# Side-chain requirements of a nanobody interface with a HicB-family protein

The starting design is a 125-residue nanobody that sits against its target mainly through CDR3, with additional contact from CDR2. The target is a predicted nuclease of the RNase H fold, HicB family, from Paraburkholderia, and its sequence here may represent a single domain. All structures and binding outcomes are computed predictions, not experimental measurements.

Target sequence: MNILTIDNHRAVVTYDPDTDMLRGEFLGLNGGADFYASDIPTLKAEGSRSLAAFLEVCKENGIDPFRHFSGRFNARINPELHARAVETAAAEGISLNQLIERAIEHEVMT

Starting nanobody: DVQLVESGGGLVQPGGSLRLSCAASGRTSRIPAMGWFRQAPGKAREFVVAISRDGITKDAVSLEGRFTISRDNAKNTVYLQINSLRPEDTAVYYCASTRFWSLPLIELLSAYLYWGQGTLVTVSS

This is the structural model for those sequences.
Amino acid sequence: MNILTIDNHRAVVTYDPDTDMLRGEFLGLNGGADFYASDIPTLKAEGSRSLAAFLEVCKENGIDPFRHFSGRFNARINPELHARAVETAAAEGISLNQLIERAIEHEVMT
Amino acid sequence: DVQLVESGGGLVQPGGSLRLSCAASGRTSRIPAMGWFRQAPGKAREFVVAISRDGITKDAVSLEGRFTISRDNAKNTVYLQINSLRPEDTAVYYCASTRFWSLPLIELLSAYLYWGQGTLVTVSS
Repeated sequence: MNILTIDNHRAVVTYDPDTDMLRGEFLGLNGGADFYASDIPTLKAEGSRSLAAFLEVCKENGIDPFRHFSGRFNARINPELHARAVETAAAEGISLNQLIERAIEHEVMT
Repeated sequence: DVQLVESGGGLVQPGGSLRLSCAASGRTSRIPAMGWFRQAPGKAREFVVAISRDGITKDAVSLEGRFTISRDNAKNTVYLQINSLRPEDTAVYYCASTRFWSLPLIELLSAYLYWGQGTLVTVSS
């Protein structure tokens, strides 16, 4: 995963084949402040401009510019995997939620 | 620097349909998030509908699905299909674009950086 830091905010950088350009997306914003360029120095400049515009509109309208996550979400998974997760959690003496959180932590921290 | 040019306005009868176009040019090799607003005589400019870069749409609830936005990425153009036209739909329709997609913000005039000149739609019997 390619991450840039622009004005103390993290953005994911990907190649966009539709435009043949680099595309940046800020993480954790209450919305998207996307930006495009053909090289990294220009991409950082565009990212700074897009972020500044987004933050200014949020400030002008009293809107929180950042996403907040409750830790609650819905998921639909293979029923057999669901059964195995329940069995595994029971065998380890933890809740299904605790097992899921551990699995997610393992996937996102590596 | 993005330039937006609307077209397709005109005189139509109630119950009719009209398709507006907004062509974007300049520093946009992929259409940014775009929206349509309208301003009836003597009224404030109001949100109609918007579409994100990825094709996600948001429309004004009061318009109850009579207004449909679509986009053609190859032409850097968005379209507004207006169906079942009513006299109260008479307005200047403006295309606008912004660098972000945010549901709390996408309906706000202040969210939009670039604006077209507008195209007049007149609905009369």

Numbering runs sequentially along each chain and follows no antibody scheme. In CDR3, binder F100 lies against target A33 and the helical residues A53, F54 and V57, while binder R99 forms a salt bridge with target E46. Binder W101 and S102 hydrogen-bond to the backbone of a target loop, at G32 and N30 respectively. Binder P104, L105, L108 and S110 gather around the end of the helix, near target N61 and I63. From CDR2, binder R53 reaches Y36 on a target strand.

Every substitution is made in the binder, and each variant is built on and compared with the best design so far.

## CDR3 against the helix and its neighbouring loops

With F100→P, the binder is predicted to hold the target less firmly. The phenylalanine spans target A33, A53, F54 and V57, whereas the proline variant cannot be placed reliably on the target. Proline probably covers too little of this hydrophobic patch, and it also restricts the backbone. The starting design is kept.

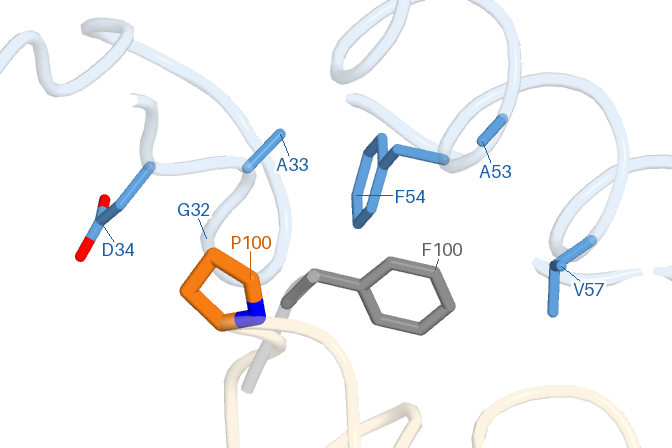
F100→P beside target A33, A53, F54 and V57, with the old side chain gray, the new one orange and target residues blue. Here and below, any dashes link polar atoms that lie close in one sampled model; only those that persist from model to model count as bonds in the text.

Versus the starting design, the P104→T variant is probably about as good a binder. Proline rests against target I63, which threonine only grazes, and binder D54 now lies near the similarly charged target D34. The proline contact seems to contribute little at this stage, but the substitution offers no advantage and is not retained.

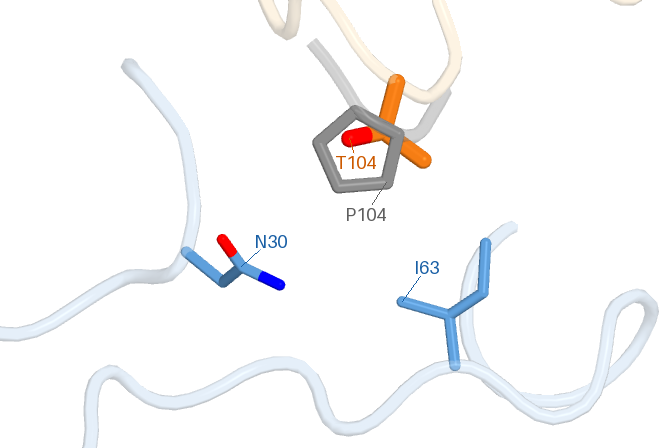
P104→T with target N30 and I63.

The complex with the binder bearing S102→N is likely looser than that of the starting design. Serine hydrogen-bonds to the backbone of target N30, and the asparagine variant has no dependable docked position. Asparagine can also donate hydrogen bonds, but its longer side chain may not suit the spacing in this arrangement. Serine stays.

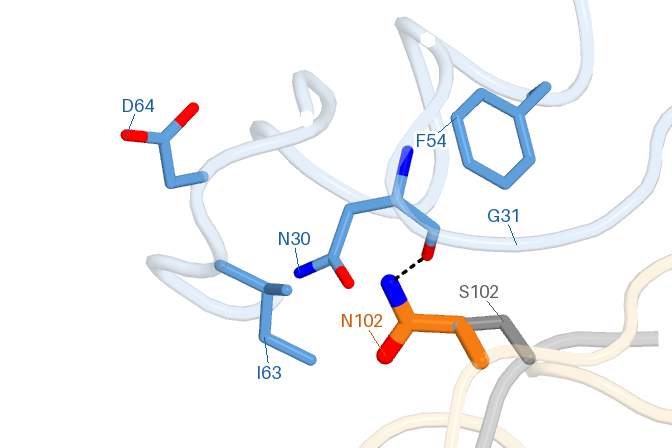
S102→N with target N30, G31, F54 and I63.

Under S102→L, the predicted affinity moves downward. Leucine has no hydroxyl to bond with the backbone of target N30, and the modelled binding position again becomes uncertain. The starting design may depend on that bond to hold CDR3 in place, and it remains the best design so far.

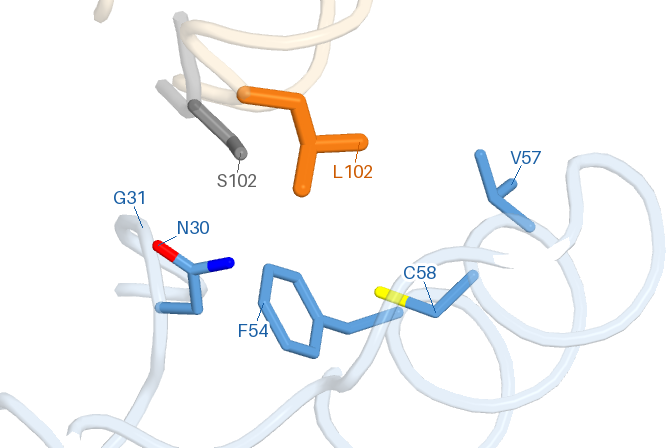
S102→L with target N30, G31, F54, V57 and C58.

## The strands and the adjoining hydrophobic patch

With R53→E, the binder is expected to grip the target less firmly. Arginine lies along target Y36 and hydrogen-bonds to it, while the glutamate variant yields no trustworthy complex. Reversing the charge plausibly removes this attachment and brings an acid close to target E25 and D34. The substitution is discarded.

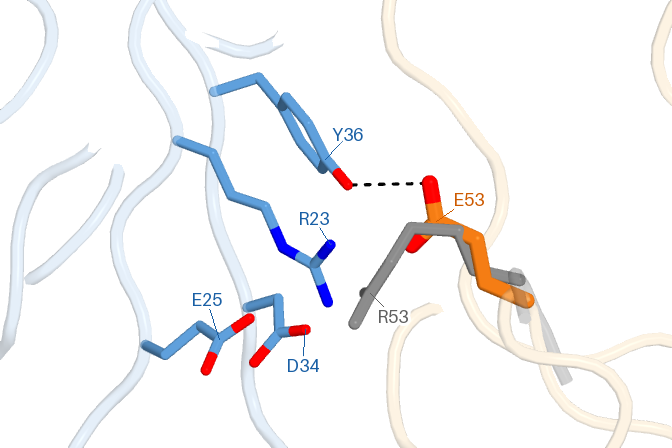
R53→E with target R23, E25, D34 and Y36.

The F100→A variant is probably a weaker binder than the starting design. A methyl group replaces the ring that covers target A33, A53, F54 and V57, and no convincing pose remains. Since alanine lacks proline's backbone constraint, the two results together point to the missing ring as the shared problem. F100 is kept.

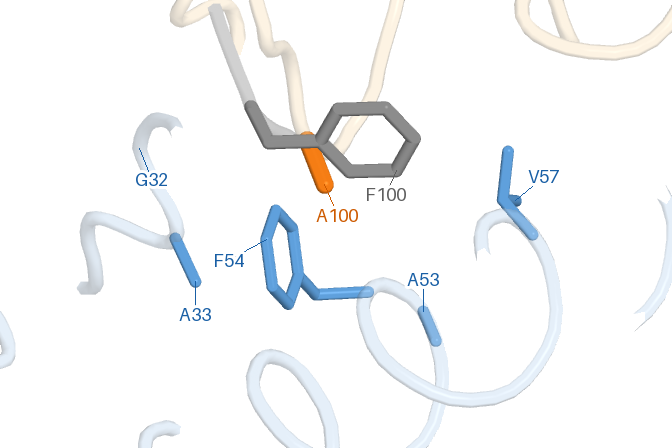
F100→A with target G32, A33, A53, F54 and V57.

The complex with the binder bearing P32→F is likely much tighter than that of the starting design. This CDR1 proline makes no consistent target contact, whereas phenylalanine lies against target G32 and D34. Glycine leaves its backbone exposed, which may give a flat ring a good surface to cover. Binder L105 also gains contact with target N61, although binder D54 comes close to the like charge of target D34. This variant becomes the best design so far.

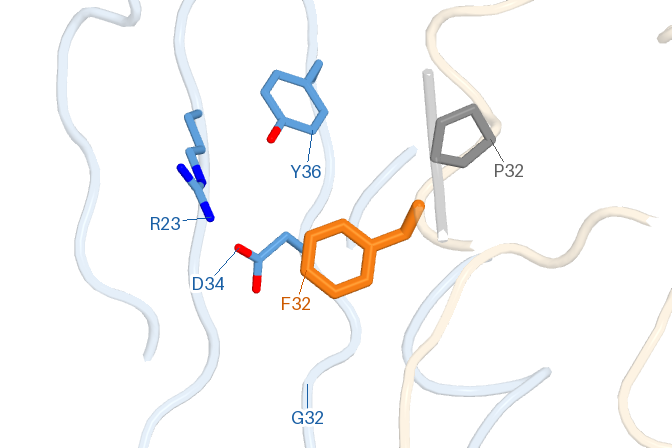
P32→F with target R23, G32, D34 and Y36.

Under S102→L, now made with binder F32 present, the predicted affinity moves upward. The pose shifts, and the serine's bond to target N30 gives way to leucine contacts with target F54, V57 and C58. Binder F32 extends to target E25 and A33, and binder S29 moves from target M21 to Y36. Like-charge pairings also disappear, between binder R30 and target R49 and between binder D54 and target D34.

The same substitution is unfavorable in the starting design, so its value depends on F32. One interpretation is that the ring steadies the binder enough for it to trade a polar bond for hydrophobic burial. Both substitutions are carried forward.

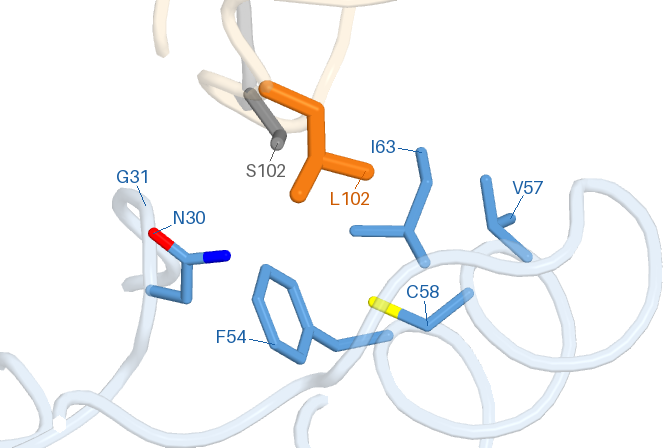
S102→L with target N30, G31, F54, V57, C58 and I63.

## The rim of the interface

With S29→K, the binder is predicted to hold the target far less firmly. The small CDR1 serine sits against target Y36, and the lysine variant finds no well-defined position on the target. A long, charged side chain may be hard to accommodate so close to the tyrosine. The substitution is dropped.

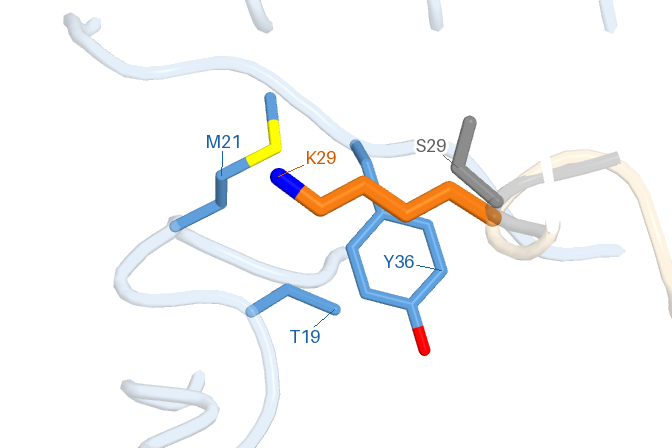
S29→K, with the variant laid onto the earlier design's pose, near target T19, M21 and Y36.

Versus the best design so far, the Y112→Q variant is probably the weaker binder. This CDR3 tyrosine has no persistent target contact. Glutamine reaches target V57, and binder L103 gains contact with target N30 and G31, including a backbone hydrogen bond to N30. However, binder R53 loses a salt bridge it has acquired with target D34, and binder L102 leaves target C58. These losses appear to outweigh the gains, and tyrosine is retained.

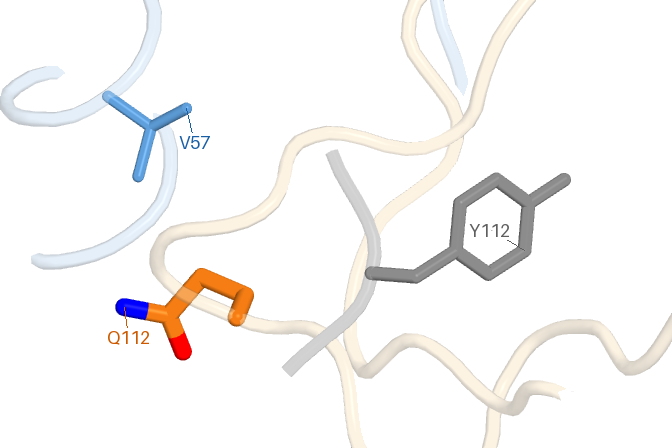
Y112→Q, with the old binder laid onto the new pose, near target V57.

## Contacts across the strands, loops and helix

The complex with the binder bearing R53→F is likely much looser than that of the best design so far. Here arginine forms the salt bridge with target D34, hydrogen-bonds to Y36 and lies against both Y36 and R23, despite the latter's positive charge. The phenylalanine variant cannot be docked with confidence. Like glutamate, it lacks a positive charge and a side-chain hydrogen-bond donor, which suggests that bulk alone is insufficient. R53 stays.

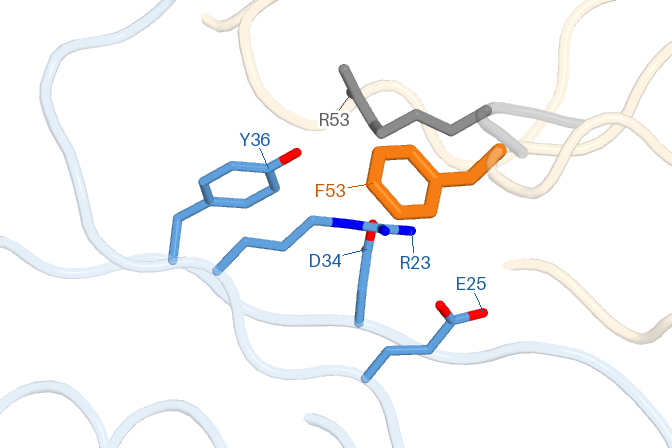
R53→F, with the variant laid onto the earlier design's pose, near target R23, E25, D34 and Y36.

Under W101→T, the predicted affinity falls steeply. Tryptophan pairs its backbone with that of target G32, and with threonine the binder's placement becomes unreliable. The contact alone does not explain this, since threonine has the same backbone groups. The large ring may support the shape of CDR3, and it is kept.

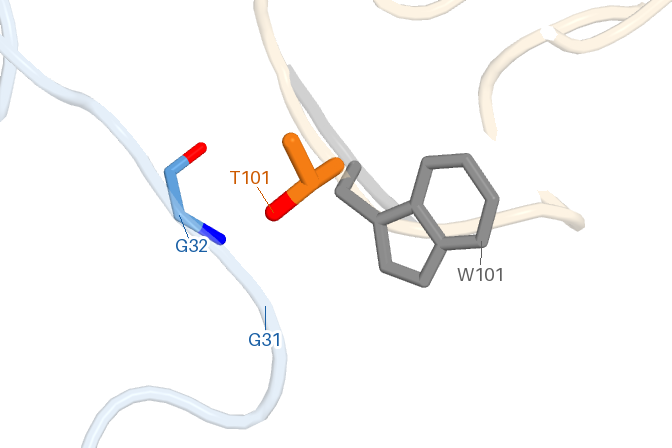
W101→T with target G31 and G32.

With L105→Y, the binder is expected to hold the target much less firmly. Leucine fits against target N61 and I63 at the end of the helix, whereas the tyrosine variant has no credible pose. Its longer, rigid, polar-tipped side chain may be too large for this corner. The variant is set aside.

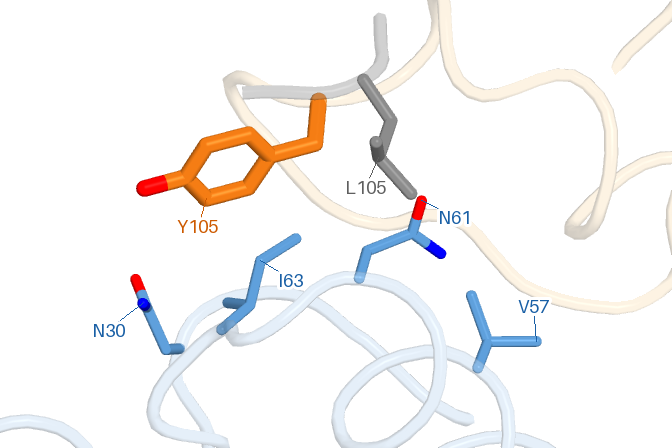
L105→Y with target N30, V57, N61 and I63.

The F100→I variant is probably a far weaker binder than the best design so far. Phenylalanine still bridges target A33, A53, F54 and V57, and with isoleucine no reliable complex emerges. Taken with proline and alanine, this suggests that the patch needs the reach and flat face of an aromatic ring as well as hydrophobicity. F100 is again retained.

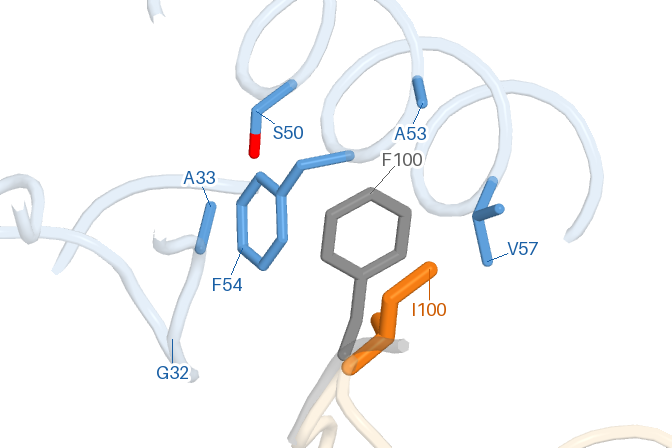
F100→I with target G32, A33, S50, A53, F54 and V57.

## Peripheral positions in CDR1 and CDR3

The complex with the binder bearing S29→T is likely tighter than that of the best design so far. Both residues touch target Y36, and binder W101 now presses against target G32 in addition to bonding with its backbone. Threonine's extra methyl may improve the fit without the length or charge of lysine. The substitution joins F32 and L102 in the best design so far.

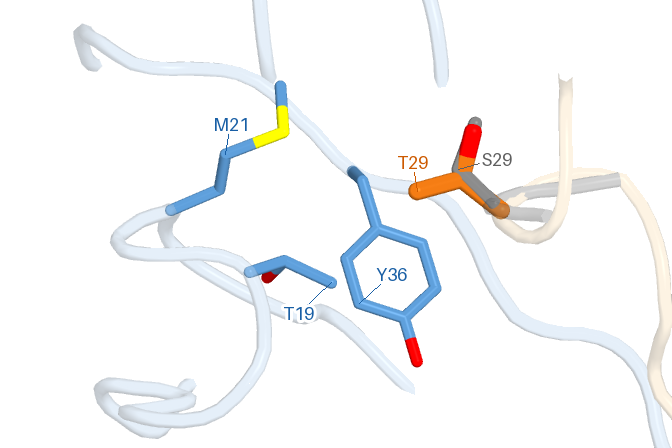
S29→T with target T19, M21 and Y36.

Under Y112→Q, now made with binder T29 present, the predicted affinity drops sharply. Neither residue contacts the target consistently, yet the pose shifts. As before, binder R53 loses its salt bridge with target D34, and binder L102 loses target C58. The repetition suggests that tyrosine acts indirectly, perhaps by bracing CDR3, and it remains in place.

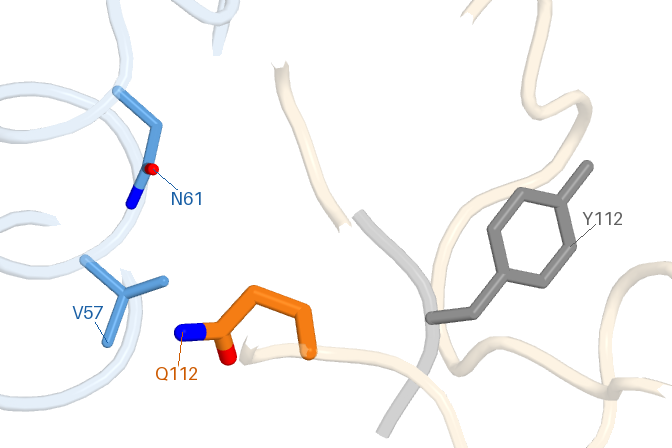
Y112→Q, with the old binder laid onto the new pose, near target V57 and N61.

With L109→G, the binder is predicted to hold the target far less firmly. This CDR3 position has no stable target contact before or after, but the binder moves. Binder R27 and R30 reach target T19, and binder I31 meets target Y36. Meanwhile, binder T29 leaves Y36, and binder F32 loses target E25 and G32. Glycine may loosen CDR3 enough to disturb how the whole nanobody sits. The substitution is not adopted.

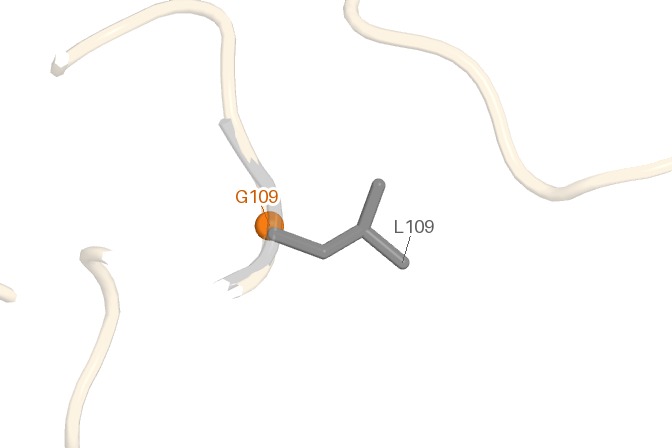
L109→G, with the old binder laid onto the new pose and no target residue close enough to be drawn.

## What the target asks of a binder

The best design overall carries S29→T + P32→F + S102→L. It is predicted to bind far better than the starting design, although its modelled interface is only moderately confident.

Final nanobody: DVQLVESGGGLVQPGGSLRLSCAASGRTTRIFAMGWFRQAPGKAREFVVAISRDGITKDAVSLEGRFTISRDNAKNTVYLQINSLRPEDTAVYYCASTRFWLLPLIELLSAYLYWGQGTLVTVSS

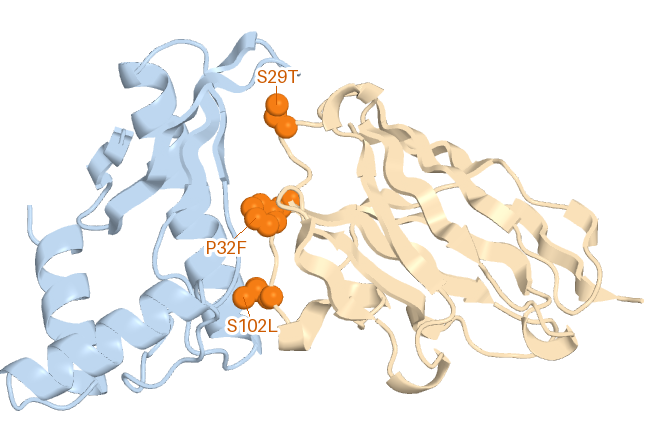
The whole final complex, with the target pale blue, the binder pale orange and the side chains that differ from the start as orange spheres.

The predictions favor a binder that covers the hydrophobic helix face and the neighbouring strands together. On the helix, they favor phenylalanine at binder position 100, over target A53, F54 and V57, and leucine at 105, beside target N61 and I63. Leucine at 102 adds contact with target F54, V57 and C58, but is favored only with binder F32 present. Binder W101 supplies the backbone pairing with target G32, while position 104 accepted either proline or threonine in the starting design.

Toward the strands, the predictions favor phenylalanine at binder position 32, spread over target E25 and G32 to D34, and a compact threonine at 29 against target Y36. Arginine at binder position 53 provides the charge and hydrogen bonding suited to target D34 and Y36. In the final model, binder D54 also forms a salt bridge with target R23, although its contribution is untested.

The predictions argue against smaller side chains at binder positions 100 and 101, tyrosine at 105, lysine at 29, and an acidic or purely hydrophobic residue at 53. They also favor keeping binder L109 and Y112, which make no lasting contact with the target but appear to hold the contacting residues in position.